The antibody Fv described here covered a largely helical surface of a DUF5659 domain-containing protein from Clostridium, where aromatic and aliphatic side chains lay alongside short loops, an arginine and several acidic residues.

Target sequence: MSSIYKTSSNNCAAFLLYFGYAFTLEEDLNNKVYFKFDATEAGFFDSLQDFKDACKDRRSVYVDYARLIYLQDFIRKSVRIYKENKKGDEVNER

Starting Fv: VH: QVQLVQSGAEVKKPGASVKVSCKASGYTSKRDSIHWVRQAPGQGLEWMGYIYPSNGETKYNEKFKGKATMTSDTSASTAYMELSSLRSDDTAVYYCARWIRGRGGIHYWGQGTTVTVSS VL: DIVMTQSPSTLSASVGDRVTITCKASQSVILLLAWYQQKPGKAPKLLISDASFLESGVPSRFSGSGSGTEFTLTISSLQPDDFATYFCQQNVLGLWTFGQGTKLEIK

Predicted structure:
Amino acid sequence: MSSIYKTSSNNCAAFLLYFGYAFTLEEDLNNKVYFKFDATEAGFFDSLQDFKDACKDRRSVYVDYARLIYLQDFIRKSVRIYKENKKGDEVNER
Amino acid sequence: QVQLVQSGAEVKKPGASVKVSCKASGYTSKRDSIHWVRQAPGQGLEWMGYIYPSNGETKYNEKFKGKATMTSDTSASTAYMELSSLRSDDTAVYYCARWIRGRGGIHYWGQGTTVTVSS
Amino acid sequence: DIVMTQSPSTLSASVGDRVTITCKASQSVILLLAWYQQKPGKAPKLLISDASFLESGVPSRFSGSGSGTEFTLTISSLQPDDFATYFCQQNVLGLWTFGQGTKLEIK
Repeated sequence: MSSIYKTSSNNCAAFLLYFGYAFTLEEDLNNKVYFKFDATEAGFFDSLQDFKDACKDRRSVYVDYARLIYLQDFIRKSVRIYKENKKGDEVNER
Repeated sequence: QVQLVQSGAEVKKPGASVKVSCKASGYTSKRDSIHWVRQAPGQGLEWMGYIYPSNGETKYNEKFKGKATMTSDTSASTAYMELSSLRSDDTAVYYCARWIRGRGGIHYWGQGTTVTVSS
Repeated sequence: DIVMTQSPSTLSASVGDRVTITCKASQSVILLLAWYQQKPGKAPKLLISDASFLESGVPSRFSGSGSGTEFTLTISSLQPDDFATYFCQQNVLGLWTFGQGTKLEIK
């Protein structure tokens, strides 16, 4: 059975996407959007730990700033579009 | 600037083996992987697998398991790919490519090594 | 495995034309898609990463768009140097897959 990691953190999702981990979006019963990752992919937990360590100021992480900014913007847009499509679907069904 | 230089062209008979080398000048990063990509005459690009030279970790495209063996010699900054039990349809150009972890694509490619298998 | 399908396989065009090449993925790759240019006898050259991020030194007439499963490469005004074969590549960690290529020829 696949191990699923879920997070609602845009920053965490952008970091994992930066290192090549794909996600799907899911909305819970309270309309909160989550990023779902396949945690069985090689290096997933190492990358997640790098994110946590960077957040705690325990080590430096070097990134291409332009690429990270681009991916962060993509993440924000993806969540907004997901929510807009869910609203449209509900209106059309009623 | 990082350069990848591959060994020269090879002509082999069916059943033989060949070992292609890929030397990186100035290569020292533990985060980088070396990928191997095949291109048969007149055909597209086909990913064969990768190796992380720092720890020897490999992953193979299932199509090439048993055919290709990827190794590295970190002291020589060189990656190798050996093809065994060569057949005429193994005739192709073989590229090594260096992926720098955290990049969205492959910036560094070797010049290619032509392997010709003929009777 | 994620299958990448390009269309068309061959495209004939003239200098100055606007051309579009399409790449479809068998499942979502989010935006983890790159475009490469390859000329005969040469290694591929990276043009675009992350679906639409233009790489340094690549002319601005090249652009990419799309996300999820459908992506396009556009050349807004063809130049003589642009006649080559173009490949898309999905770049989800641990497994690369290339499209079959699109050969762009002089009409």

All structures and binding outcomes were computed, and none was tested experimentally. Numbering is sequential along each chain. Binder residues carry the prefix VH or VL, and all others belong to the target. Each mutant was made from, and compared with, the best design so far, called the template.

## Mutant 1: VL L32R

VL L32R, in CDR-L1, left predicted affinity about the same. The arginine packed against Leu17, as the leucine had, and added a hydrogen bond to its backbone. It also brought a positive charge close to Arg67, which may have cancelled any benefit.

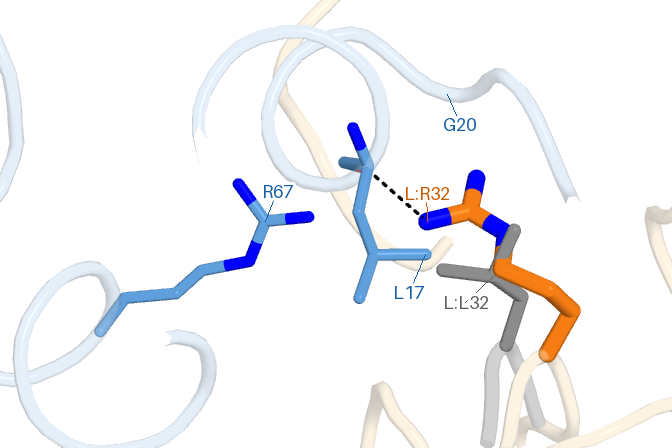
VL L32R with Leu17, Gly20 and Arg67, showing the old side chain in gray, the new one in orange and target residues in blue. These views use one predicted model apiece and draw its polar contacts as dashes; some don't hold up in repeat predictions, and the text doesn't count them.

## Mutant 2: VH R31P

The CDR-H1 swap VH R31P gave a poorer predicted binder. The arginine had only grazed target Phe19 and Asp50, and the mutant could not be placed reliably, so contacts did not explain the loss. Proline may have constrained the loop unfavorably.

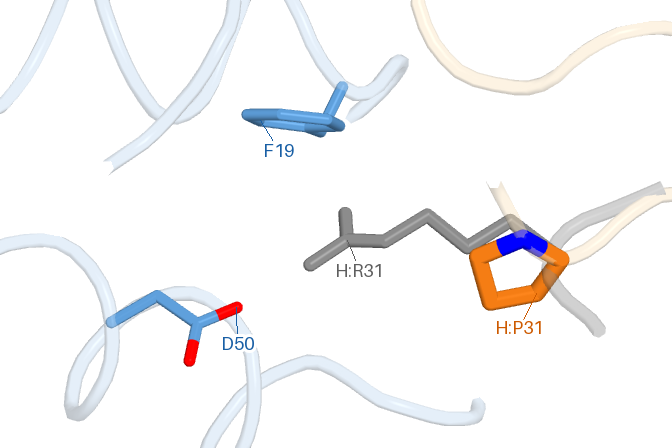
VH R31P laid onto the template's pose, with target Phe19 and Asp50.

## Mutant 3: VH G102L

Predicted affinity was lower with VH G102L. This CDR-H3 glycine had hydrogen-bonded through its backbone to Tyr18 and Arg67, whereas the leucine mutant had no dependable binding pose. A branched, nonpolar side chain may have fitted poorly beside those polar contacts.

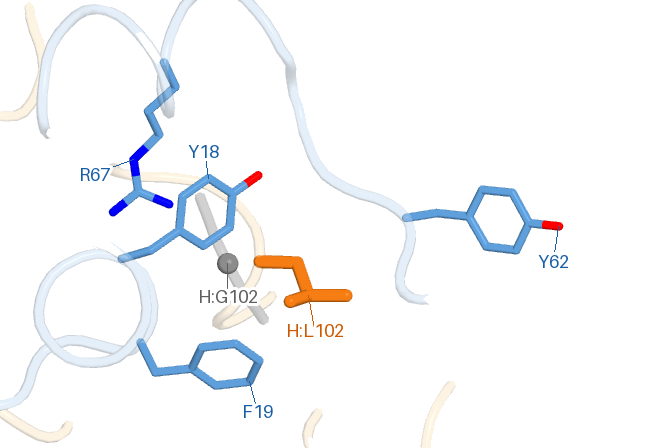
VH G102L with target Tyr18, Phe19, Tyr62 and Arg67.

## Mutant 4: VL L32Y

The predicted effect of VL L32Y was neutral. Tyrosine kept the Leu17 contact and reached Ala22, while VH Arg101 gained a salt bridge to Glu41. However, VL Ile30 lost its packing against Ala22, and VL Leu31 and VL Asp50 lost theirs against Tyr70, suggesting that the larger ring merely redistributed contacts.

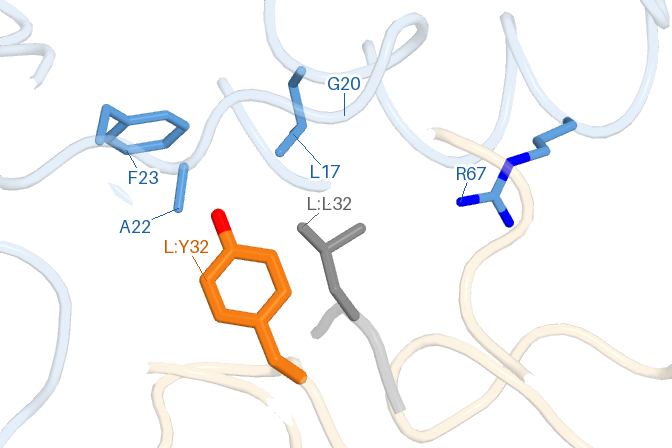
VL L32Y with target Leu17, Gly20, Ala22, Phe23 and Arg67.

## Mutant 5: VH G102Q/VL L93I

VH G102Q/VL L93I made no appreciable difference to predicted affinity. Glutamine preserved the backbone hydrogen bonds and added packing against Tyr18 and Phe19, so this position could accommodate a side chain. In CDR-L3, isoleucine touched Glu41 but gave up the leucine's backbone bond to Gly20 and its packing against Gly20 and Tyr21. The swaps may have offset each other.

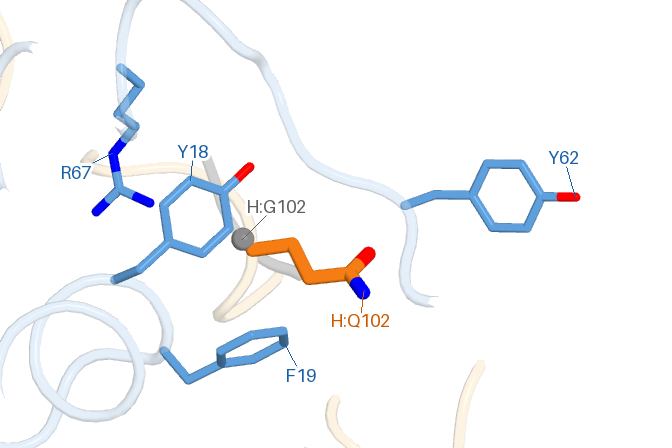
VH G102Q with target Tyr18, Phe19, Tyr62 and Arg67.

## Mutant 6: VH R103E/VL L93G

VH R103E/VL L93G was a better predicted binder and replaced the starting Fv as the template. Like the arginine before it, the CDR-H3 glutamate only brushed Arg67, although reversing the charge may have eased repulsion. VL Gly93 kept the backbone bond to Gly20 without the leucine's packing, and VL Phe53 gained contact with Tyr70. Neither swap was tested alone, so neither could be credited.

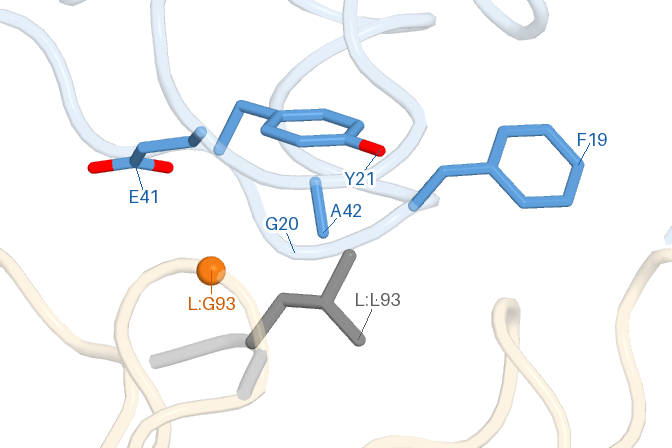
VL L93G with target Phe19, Gly20, Tyr21, Glu41 and Ala42.

## Mutant 7: VL L31I

The predicted effect of VL L31I, in CDR-L1, was positive, and the swap was carried forward. Both isomers lay against the hydrophobic patch of Tyr70, Leu71 and Phe74, and a few contacts elsewhere disappeared. The contacts therefore did not explain the gain, though isoleucine's branching nearer the backbone may have suited the patch.

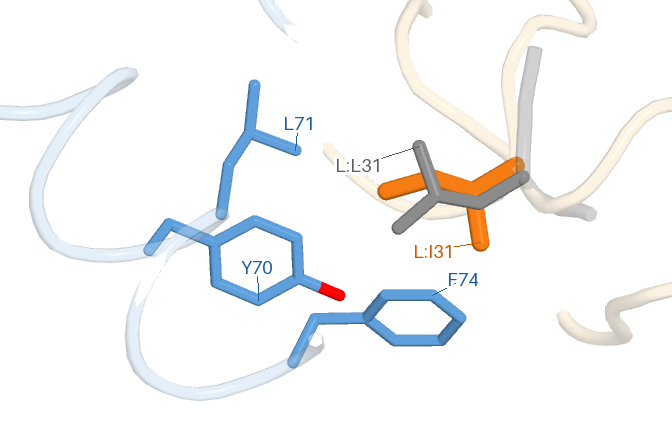
VL L31I with target Tyr70, Leu71 and Phe74.

## Mutant 8: VL S52G

With VL S52G, in CDR-L2, predicted affinity was higher, and this mutant became the template. Serine had been in marginal contact with Tyr70, whereas glycine formed a backbone hydrogen bond to it, perhaps because the loop could approach more closely. VH Lys30 and VH Arg31 gained salt bridges to target Asp46 and Asp50, respectively, and VH Tyr52 met Ala42. A few contacts were lost, including the bond from VL Gly93 to Gly20.

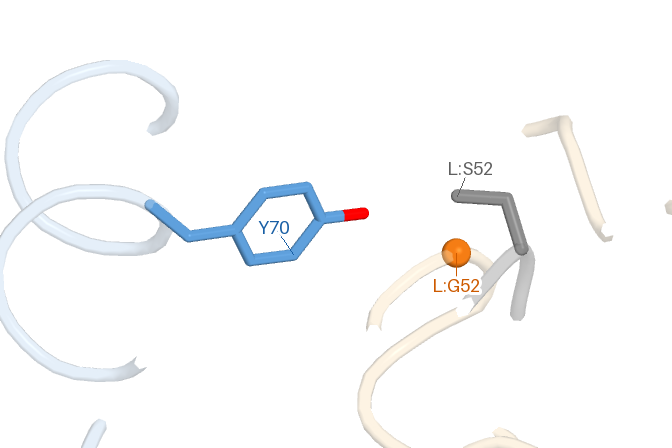
VL S52G with target Tyr70.

## Mutant 9: VH Y50D

VH Y50D had a neutral predicted effect and was not retained. The CDR-H2 tyrosine had only skimmed Ala42, and aspartate made no lasting contact, consistent with a peripheral position. Salt bridges elsewhere to Asp46 and Glu41 were lost without evident cost.

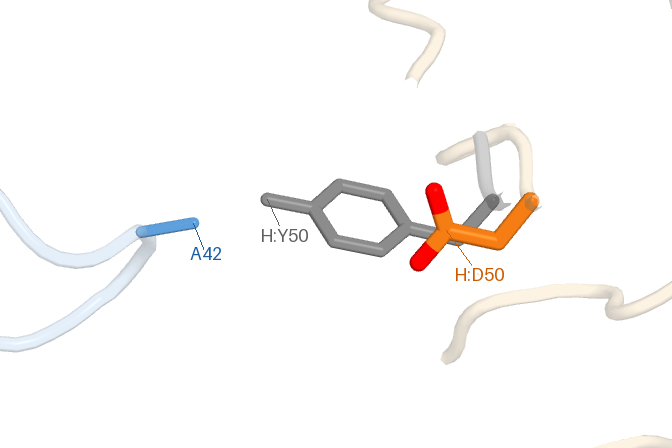
VH Y50D with target Ala42.

## Mutant 10: VL I30L

VL I30L produced a poorer predicted binder. Leucine retained the CDR-L1 contacts with Ala22 and Phe23 and added Phe74, but VH lost its salt bridges to Asp46 and Glu41 and a contact with Ala42. The altered shape may have shifted the Fv at the expense of VH.

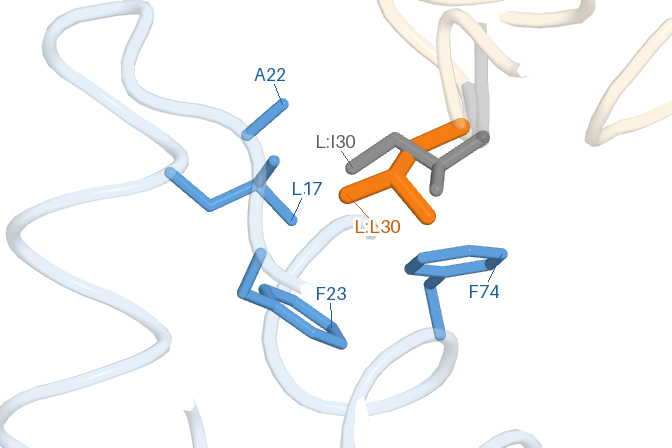
VL I30L with target Leu17, Ala22, Phe23 and Phe74.

## Mutant 11: VL F53D

After VL F53D, predicted affinity was far lower. The CDR-L2 phenylalanine had rested against Ala66, Arg67 and Tyr70, whereas aspartate scarcely reached Tyr70 and formed no salt bridge with Arg67. Both CDR-H1 salt bridges also disappeared. This part of the helix appeared to favor broad nonpolar coverage over an additional charge.

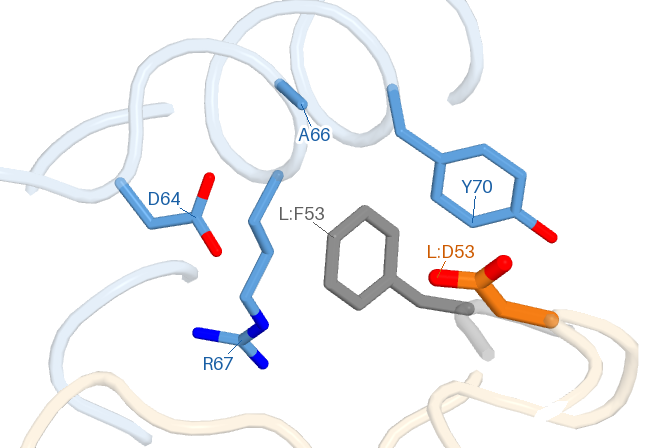
VL F53D with target Asp64, Ala66, Arg67 and Tyr70.

## Mutant 12: VH R101S/VL F53H

For VH R101S/VL F53H, the predicted effect was negative. The CDR-H3 arginine had packed against Phe19 and Tyr21, paired with Glu41, and hydrogen-bonded to Tyr21 and the backbones of Phe19 and Ala42. Serine kept only a glancing contact with Phe19, and histidine, more polar than phenylalanine, only one with Tyr70. Either swap could have contributed.

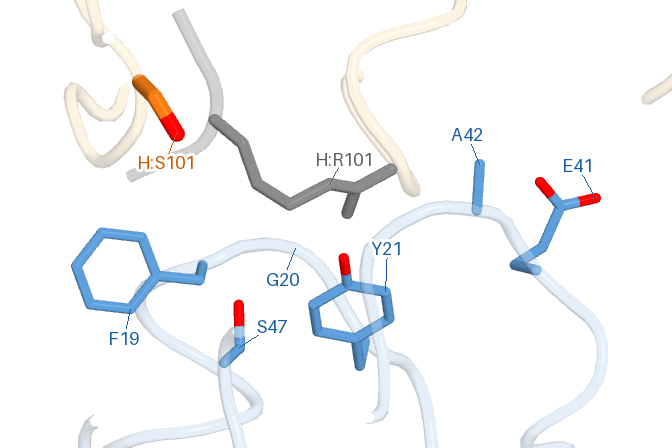
VH R101S with target Phe19, Gly20, Tyr21, Glu41, Ala42 and Ser47.

## Mutant 13: VH R31Y/VL I30V

VH R31Y/VL I30V lowered predicted affinity. Tyrosine still lay against Phe19 but replaced the salt bridge to target Asp50 with a hydrogen bond. Valine kept Ala22 and Phe23 and added Phe74, while VH lost the same three contacts as with VL I30L. That resemblance suggested a similar shift, although the two swaps were not separated.

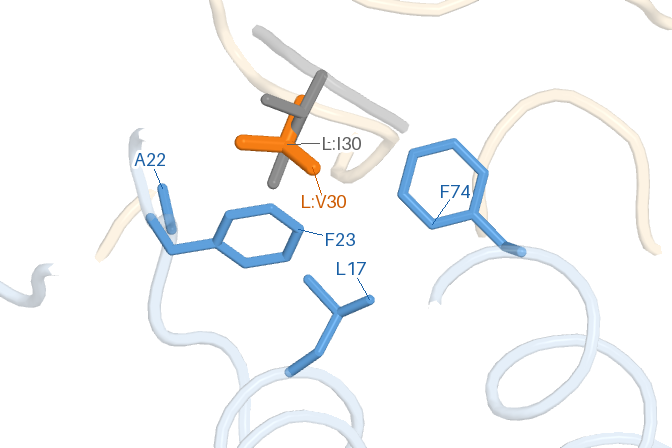
VL I30V with target Leu17, Ala22, Phe23 and Phe74.

## Mutant 14: VL G52F/V92I

VL G52F/V92I was a far poorer predicted binder. Phenylalanine packed against Tyr70, but the backbone hydrogen bonds to that residue from VL positions 50 and 52 were both lost. In CDR-L3, isoleucine contacted Ala22 just as valine had. Crowding near Tyr70 was a plausible cause, although the extra bulk at VL position 92 could not be excluded.

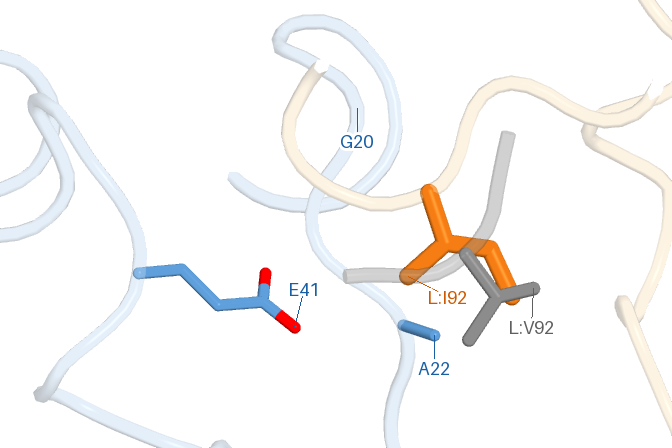
VL V92I with target Gly20, Ala22 and Glu41.

## Mutant 15: VL D50K

The CDR-L2 charge reversal VL D50K had a negative predicted effect. Lysine made new contacts with Tyr18 but forfeited the aspartate's salt bridge to Arg67, which also lost its bond to VH Gly102. VL Ser49 and VL Glu55 engaged Arg67 instead, apparently without making up the difference.

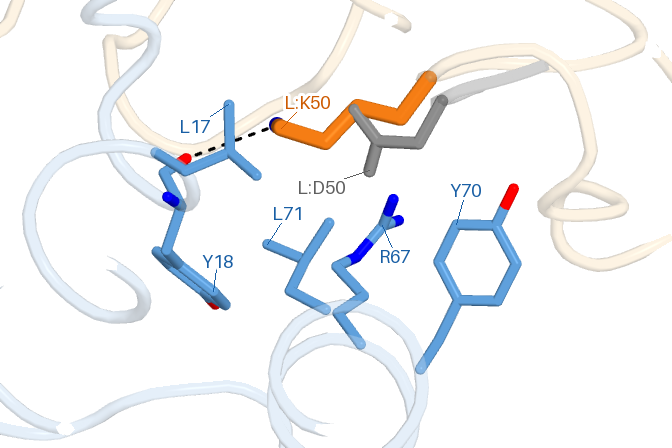
VL D50K with target Leu17, Tyr18, Arg67, Tyr70 and Leu71.

## Mutant 16: VH R101N

With VH R101N, predicted affinity was much lower. Asparagine only brushed Phe19, and the arginine's network with Tyr21, Glu41 and Ala42 was gone. Like serine, it was short and uncharged, and probably could not span these partners. This single swap isolated the importance of VH Arg101.

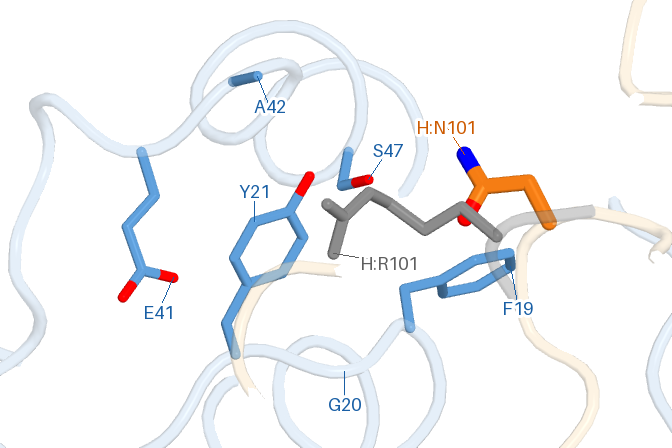
VH R101N with target Phe19, Gly20, Tyr21, Glu41, Ala42 and Ser47.

## Final design and target preferences

Mutant 8 ranked highest and was a far better predicted binder than the starting Fv, with a confidently modelled interface. It carried VH R103E and VL L31I/S52G/L93G.

Final Fv: VH: QVQLVQSGAEVKKPGASVKVSCKASGYTSKRDSIHWVRQAPGQGLEWMGYIYPSNGETKYNEKFKGKATMTSDTSASTAYMELSSLRSDDTAVYYCARWIRGEGGIHYWGQGTTVTVSS VL: DIVMTQSPSTLSASVGDRVTITCKASQSVIILLAWYQQKPGKAPKLLISDAGFLESGVPSRFSGSGSGTEFTLTISSLQPDDFATYFCQQNVGGLWTFGQGTKLEIK

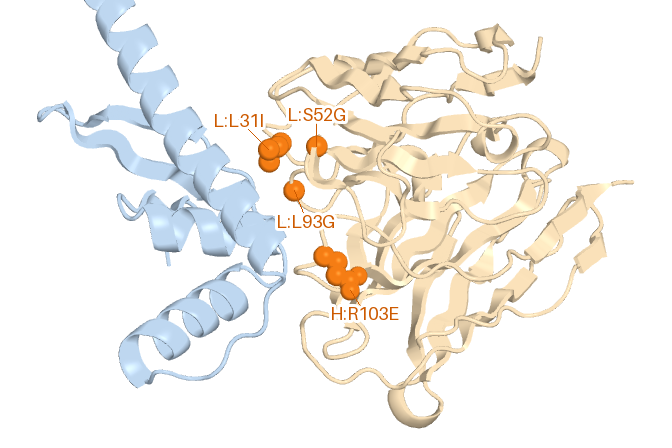
The final complex, with the target in pale blue, the binder in pale orange and side chains that differ from the start as orange spheres.

The predictions favored aliphatic side chains of particular shapes over the target's hydrophobic surface: VL Ile30 against Ala22 and Phe23, and VL Ile31 against Leu17, Tyr70, Leu71 and Phe74. Around Arg67 and Tyr70, they favored an acid at VL position 50, glycine at VL position 52 and a nonpolar aromatic ring at VL position 53. On VH, the long, charged Arg101 tied together Phe19, Tyr21, Glu41 and Ala42, while VH Lys30 and VH Arg31 paired with target aspartates. VH Glu103 and VL Gly93 were supported only as a pair, and VL position 32 and VH position 50 tolerated the swaps tried.

The predictions disfavored a short side chain at VH position 101, proline at VH position 31 and leucine at VH position 102. On VL, they disfavored leucine at position 30, lysine at 50, aspartate at 53, and added bulk at 52 and 92 together. Extra local contacts did not by themselves raise predicted affinity, and often came with losses elsewhere in the interface.